# Reshaping a minibinder for an RNA 2',3'-cyclic phosphodiesterase

The starting design is a three-helix minibinder of 68 residues, set against an RNA 2',3'-cyclic phosphodiesterase from Chitinophagaceae. All structures and binding outcomes here are computed predictions, untested by experiment.

Target sequence: MYFIALLPTAEVGKEIIKIKQEFAEQYGPMYALKVLPHITLQVPFTADPALEKAFCDELTEFAKTQAPFEVSLKGFGTFPNKQNRVLFINVEKSETMSAMHRQLINFLRKEFGFSTMLARTGFTPHVTVAFKDLTDDQFNKSWPEYENKEYEATFKVNNLYFLRHNGKSWEVLQKCKLGGA

Starting design: SEEAERLRREVIKHIDEAIEFSREETGDEQAIKILKKIKEAVENATPEELLRKAKRKKNGENPYAGFF

Structure prediction before any mutation:
């Protein structure tokens, strides 16, 4: 199982981990603590492991065509779907990030035959704070606080990350450096 | 055709694995929403559409990538 993501810097990553820890201590859900802070670009997909080198090589070439950019985090959000409650940090969607995402999806379509469905359904970047074991009761108790909670951070994106789940944990197969990074 | 229906079942299995993975390991609810839309499109595709998508491959072809 693979996916493609942006990762925050070490400093912002530590802040997000602390937010997750504080949420878990106060409200109970623990599952998000197992997951590194990230922003998903390409949703999880299966592929023949023999193609891993081709993915690494092609994503490295794609990354060279993209300039580094800033990501801004601002406040907290949720999705309206009551079946899978998620509380997350909002990512401000810039034109640069939207253009990079659109170009990545088109590149995957051209090089690997990927679907255009992701580009058509919209891009809502976010950083998960609580999911899976977040109950409706825990959400209803926490959301009035988090809806109005202030958090702001910025970080520079210098890489795309190609990730694989090895059956136990996530591993970075390729750190794809952006052009001029 | 039998080939198309075998392909449909196999592709749906991989999409369901990606949905479950997103639910269990990433917490990306937007990814789950997208993957469910992709699954619905595959469920409703004609045999001709399925076989056509499976044949549209380039460089290091992933037999399932055309459906994600």
């Amino acid at each position: 199982m693979y996916f493609i993501a942006l990762l925050p810097t070490a400093e912002v990553g530590k802040e997000i981990i602390k937010i997750k820890q504080e949420f878990a201590e106060q409200y109970g859900p623990m599952y998000a603590l197992k997951v590194l802070p990230h922003i998903t670009l390409q949703v999880p997909f299966t592929a023949d492991p023999a193609l891993e080198k081709a993915f690494c090589d092609e994503l490295t070439e794609f990354a060279k065509t993209q300039a580094p950019f800033e990501v801004s985090l601002k406040g907290f959000g949720t999705f309206p779907n009551k079946q899978n409650r998620v509380l997350f940090i909002n990512v401000e969607k810039s034109e640069t990030m939207s253009a990079m995402h659109r170009q990545l999806i088109n590149f995957l379509r051209k090089e690997f035959g990927f679907s255009t469905m992701l580009a058509r359904t919209g891009f809502t970047p976010h950083v998960t704070v609580a999911f899976k074991d977040l109950t409706d009761d825990q959400f209803n108790k926490s959301w009035p606080e988090y809806e109005n909670k202030e958090y702001e951070a910025t970080f520079k994106v210098n890489n795309l990350y190609f990730l694989r789940h090895n059956g136990k944990s996530w591993e970075v197969l390729q750190k794809c450096k952006l052009g001029g990074a | 055709s039998e080939e198309a229906e075998r392909l449909r079942r196999e592709v749906i299995k991989h999409i369901d694995e990606a949905i479950e993975f997103s639910r269990e390991e990433t917490g990306d609810e937007q990814a789950i929403k997208i993957l469910k839309k992709i699954k619905e499109a595959v469920e409703n595709a004609t045999p001709e559409e399925l076989l056509r998508k499976a044949k549209r491959k380039k460089n290091g072809e992933n037999p399932y990538a055309g459906f994600f």

Helix 1 lies against target M1, P44 and W170, and the following loop hydrogen-bonds to target T40 and H126. Helix 2 covers target V43, F79, M117 and L118, while the tail reaches target F45 and F114.

## K53Y and G60S

Binder K53, in helix 3, has no lasting contact, and loop residue G60 grazes target L51. Should this pair of mutations be avoided?

Result: Yes, predicted binding drops. The mutant cannot be placed reliably on the target, which such sparse original contacts do not explain.

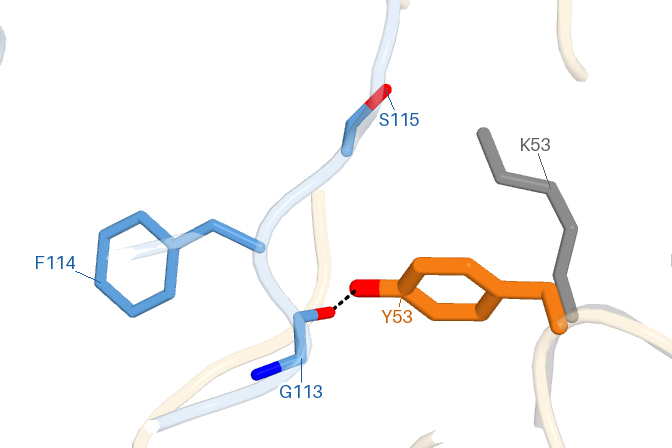
K53Y near target G113, F114 and S115, with the old side chain gray, the new one orange and target residues blue. Dashes in these pictures mark polar contacts in a single prediction; the discussion ignores those that don't recur across predictions.

## D28L, K37E and N62I

In the binder's loops, D28 hydrogen-bonds to target T40 and H126, and N62 rests against target A47 and L51. K37, in helix 2, skims target M117 and T121. Would these mutations make the complex more or less stable?

Result: Less stable in the model, with no dependable pose. Losing the aspartate's hydrogen bonds may contribute, but no mutation is tested alone.

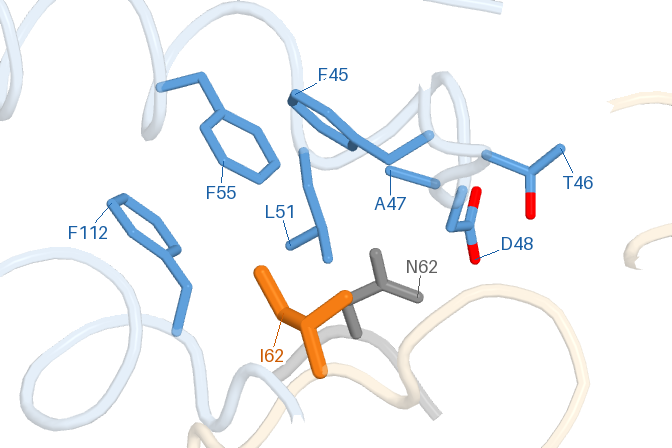
N62I near target A47, D48 and L51.

## E17L

Binder E17, in helix 1, only brushes target M1 and T46. Where does E17L land relative to the starting design?

Result: Above it in predicted binding, so E17L is carried forward. Leucine nestles against target M1, probably suiting that greasy side chain better than a charge does. Binder E25 also gains hydrogen bonds to target H165 and W170.

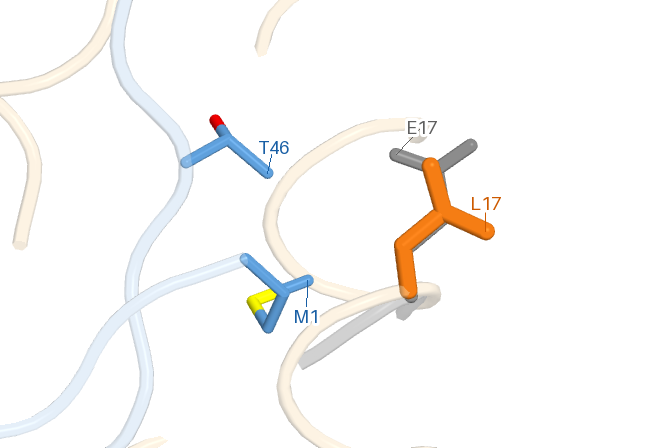
E17L beside target M1 and T46.

## S22F

Binder S22, in helix 1, lightly touches target P44. Should S22F be avoided?

Result: Yes, predicted binding falls sharply, and no convincing pose emerges. There may be too little room for a ring here.

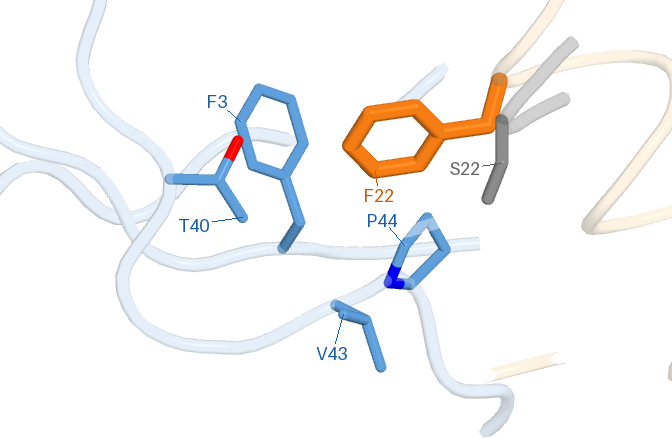
S22F among target F3, T40, V43 and P44.

## I34K, G66I and F68Q

Binder I34, in helix 2, sits against target V43, L118 and T121. In the tail, G66 skims target F112 through S115, and F68 meets target F45. With all three mutated, is the complex more or less stable?

Result: Much less stable, by prediction, and its arrangement is uncertain. Putting polar groups at two hydrophobic contacts is a plausible cause.

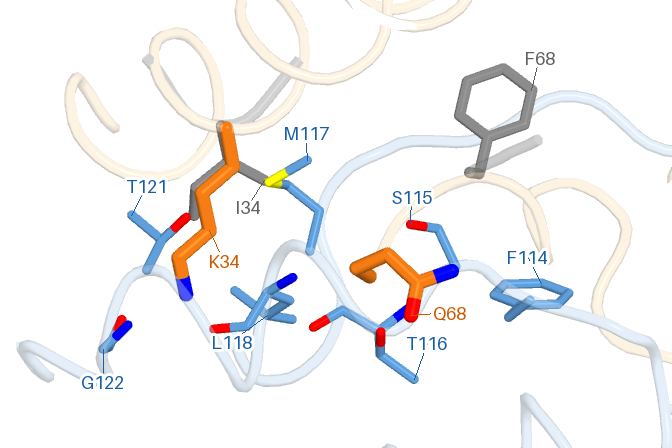
F68Q and I34K, overlaid on the earlier pose, near target F114, L118 and T121.

## E61D

Binder loop residue E61 just reaches target L51. Where does E61D land against the best design so far?

Result: On par in the prediction, and it is not kept. The shorter aspartate has no steady partner, but there was apparently little to lose.

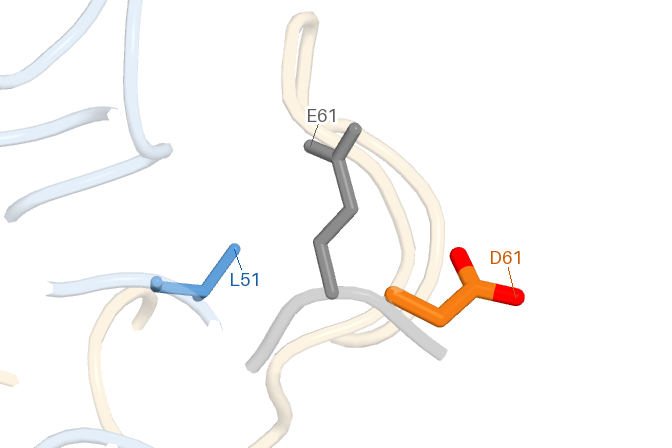
E61D near target L51.

## N62F

Binder loop residue N62 leans on target A47 and L51. Is phenylalanine a choice to avoid here?

Result: Yes, modelled binding weakens. F62 finds no lasting contact, and binder F68 leaves target F45, suggesting that the bulky ring displaces the tail.

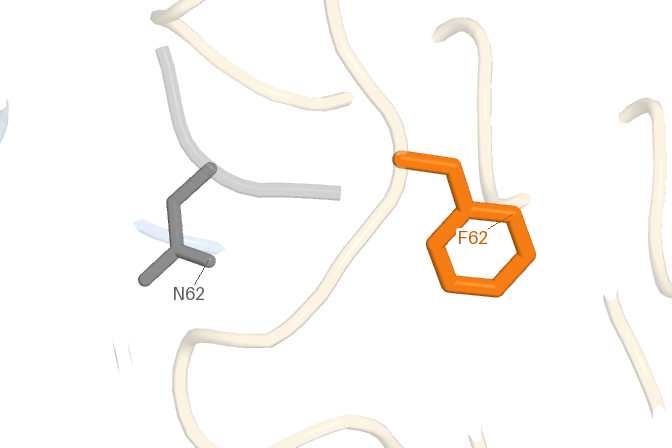
N62F, with the old binder overlaid on the new pose and no target residue close enough to draw.

## A18Y and F68S

Binder A18, in helix 1, fits against target M1 and P44, while F68 in the tail contacts target F45. Would these mutations stabilize or destabilize the complex?

Result: They are predicted to destabilize it greatly, leaving no trustworthy pose. Tyrosine may crowd a snug site, serine may forfeit aromatic packing, or both.

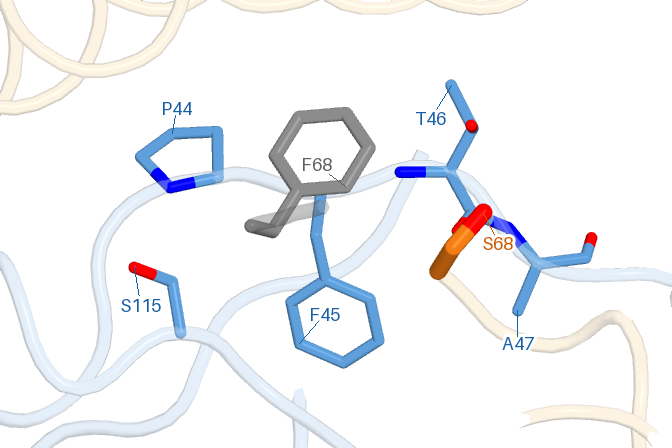
F68S, overlaid on the earlier pose, near target P44, F45 and T46.

## S22L and E24Y

In helix 1, S22 grazes target P44 and E24 forms a salt bridge with target K132. Where does this mutant stand against the best design so far?

Result: Far below it in predicted binding, with its placement unresolved. Tyrosine cannot keep the salt bridge, and leucine may be too large for position 22, as suspected for phenylalanine.

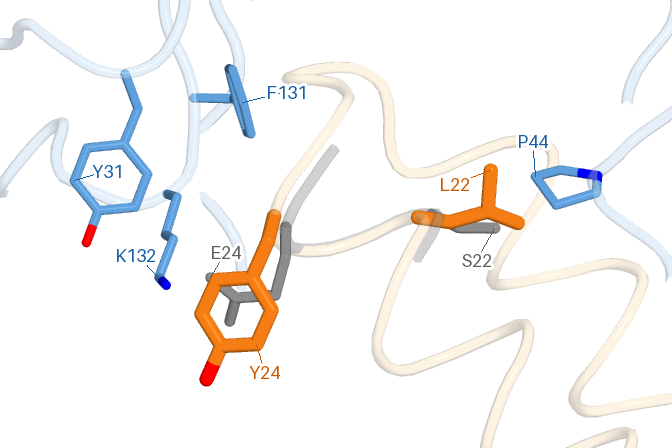
E24Y and S22L, overlaid on the earlier pose, near target Y31, P44, F131 and K132.

## L17I, G27T and G66T

Binder L17, in helix 1, contacts target M1. In the loops, G27 makes a backbone hydrogen bond to target T128, and G66 brushes target F112 through S115. Should this combination be avoided?

Result: Yes, expected binding drops steeply, and no pose is reliable. Glycine allows backbone shapes that threonine resists, so either loop may be strained, though L17I could also matter.

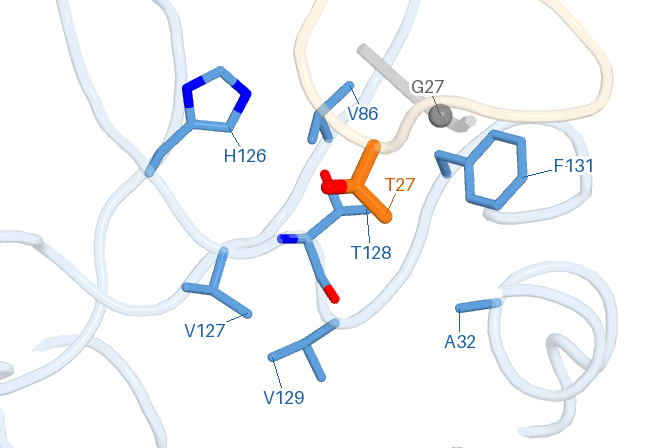
G27T, overlaid on the earlier pose, near target H126, T128 and F131.

## E25Y and E61I

Binder E25, in helix 1, lies against target H165 and W170 and hydrogen-bonds to both. Loop residue E61 grazes target L51. Does the complex gain or lose stability?

Result: Predicted stability is about equal, and neither mutation is kept. Y25 retains the packing and the backbone bond to target W170, perhaps offsetting the lost bond to H165 with its ring. Binder I61 stays peripheral.

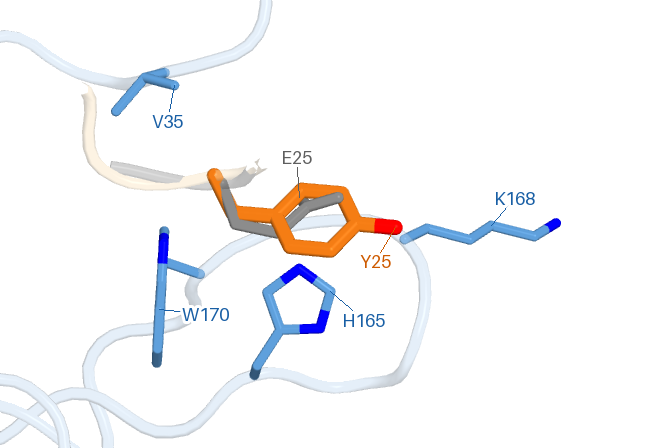
E25Y beside target H165, K168 and W170.

## Q30E and F68N

Binder Q30, in helix 2, rests on target F79 and H126, and the tail's F68 on target F45. Where does this mutant land relative to the best design so far?

Result: Far below it in the prediction, without a credible pose. The added charge or the missing ring could be responsible.

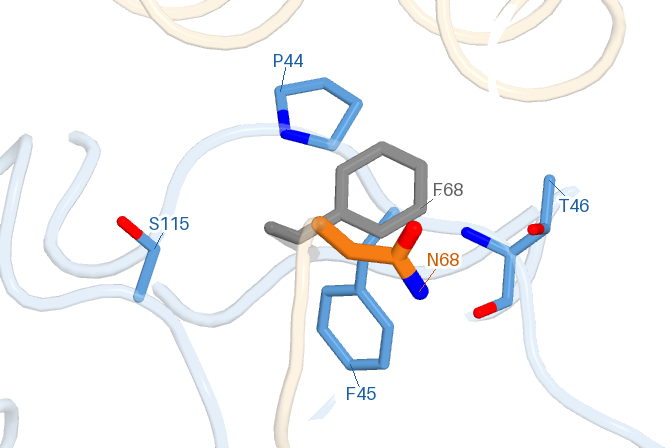
F68N, overlaid on the earlier pose, near target F45, T46 and S115.

## E24D and E29M

Binder E24, in helix 1, pairs with target K132. E29, in helix 2, contacts target F79, N84 and V86 and hydrogen-bonds to target N81. Should these mutations be avoided?

Result: No, predicted binding rises greatly, and both are carried forward. D24 keeps the salt bridge, while M29 lies against target N84, V86 and F131. Methionine plausibly suits this largely hydrophobic patch, although its effect is not isolated. Helix 3 also gains contacts, including a salt bridge from K58 to target E111.

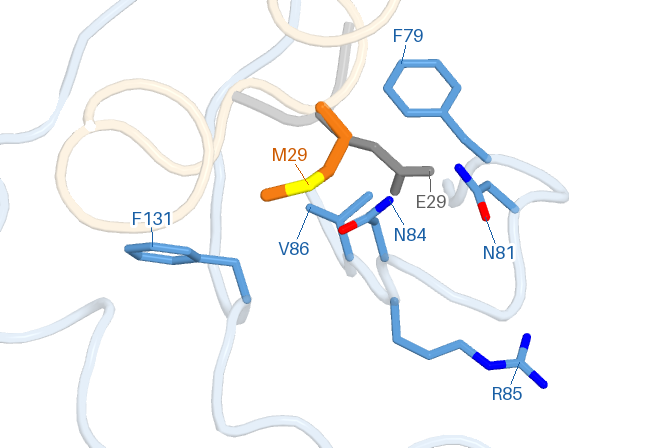
E29M among target F79, N84, V86 and F131.

## D24E, K58R and F68E

Salt bridges link helix 1's D24 to target K132, and helix 3's K58 to target E58 and E111. The tail's F68 contacts target F45, T46 and F114, with a backbone bond to S115. Would the mutant complex be more or less stable?

Result: Much less stable, as modelled. E24 keeps its bridge, R58 trades its bridges for a bond to target E111's backbone, and E68 turns to target T116 and R120. These polar contacts may not compensate for the lost aromatic packing.

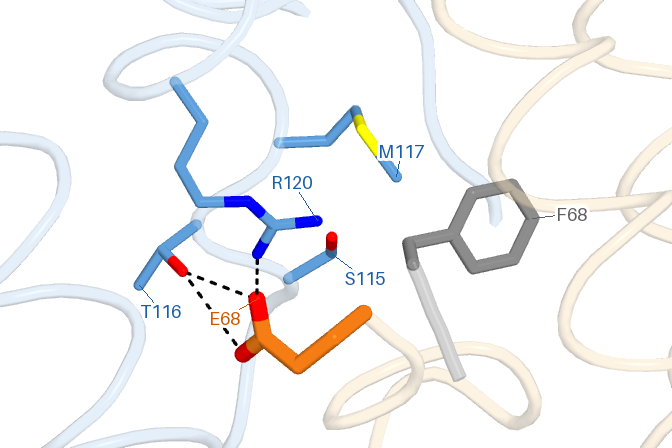
F68E near target T116 and R120, with the old binder overlaid on the new pose.

## T26L, K57L and K58R

Binder T26, in helix 1, touches target F3 and W170. In helix 3, K57 has no steady partner, while K58 bridges to target E58 and E111. Where does this mutant land against the best design so far?

Result: Above it in predicted binding, and all three mutations are kept. L26 reaches target H38 and P44 as well as F3 and W170. L57 only skims target F112 and G113, and R58 has no lasting contact. Fuller packing at position 26 is a likely, though unproven, explanation.

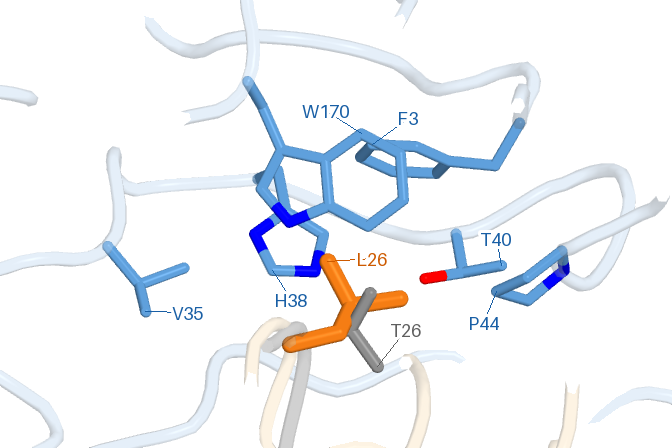
T26L among target F3, H38, P44 and W170.

## F21K and A41K

Binder F21, in helix 1, lies against target M1, H165 and W170, while A41, in helix 2, grazes target M117. Should these lysines be avoided?

Result: Yes, computed binding drops. Both keep the same neighbours, but binder H14 loses its hydrogen bond to target T46, and E25 loses its hold on target W170. A flexible lysine may seat helix 1 less well than a ring does.

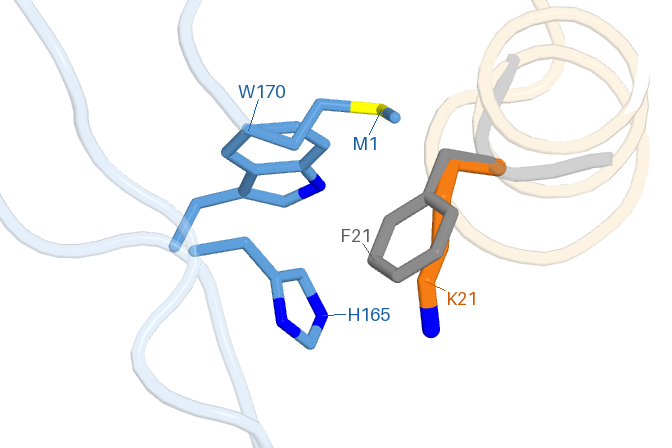
F21K beside target M1, H165 and W170.

## E61Y

Binder loop residue E61 now has no steady contact. Would tyrosine make the complex more or less stable?

Result: About equally stable in the model, so it is not kept. Y61 merely brushes target L51, consistent with a peripheral position.

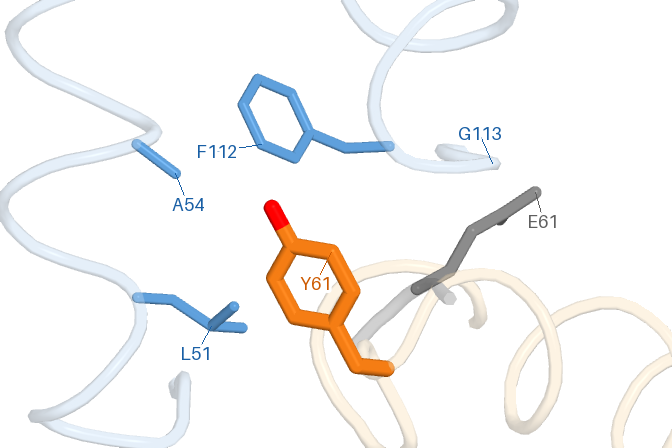
E61Y near target L51, A54 and F112.

## What this target wants from a binder

The best design overall carries E17L, E24D, T26L, E29M, K57L and K58R. Its interface is confidently modelled, and its predicted binding is far better than the starting design's.

Final design: SEEAERLRREVIKHIDLAIEFSRDELGDMQAIKILKKIKEAVENATPEELLRKAKRLRNGENPYAGFF

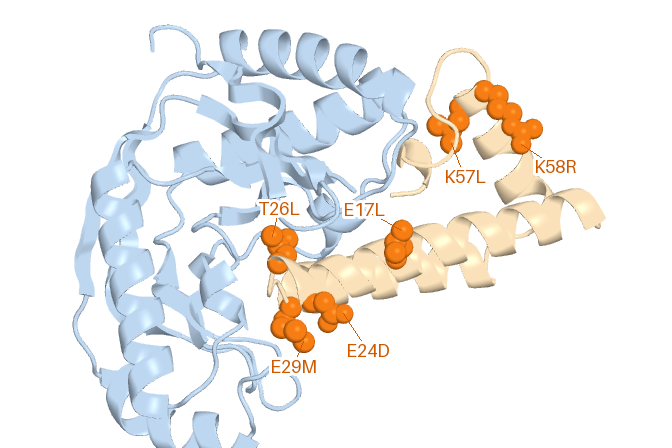
The final complex, with the target pale blue, the binder pale orange and side chains that differ from the start as orange spheres.

The predictions favor hydrophobic side chains along helix 1: L17 against target M1, F21 against target H165 and W170, and L26 between target F3, H38 and P44. The packing continues with binder M29 on target F79 and V86, I34 on target V43 and L118, and aromatic F68 on target F45 and F114. Among the retained mutations, only E17L shows its benefit alone.

The favored designs also keep an acid at binder position 24 facing target K132, with G27 and D28 hydrogen-bonding to target T128 and T40. Binder position 61 tolerates varied chemistry.

The predictions disfavor bulk at binder position 22 and phenylalanine at 62. Mutants that enlarge A18 or replace G27, G66 or F68 all fare far worse, although those mutations always come with others.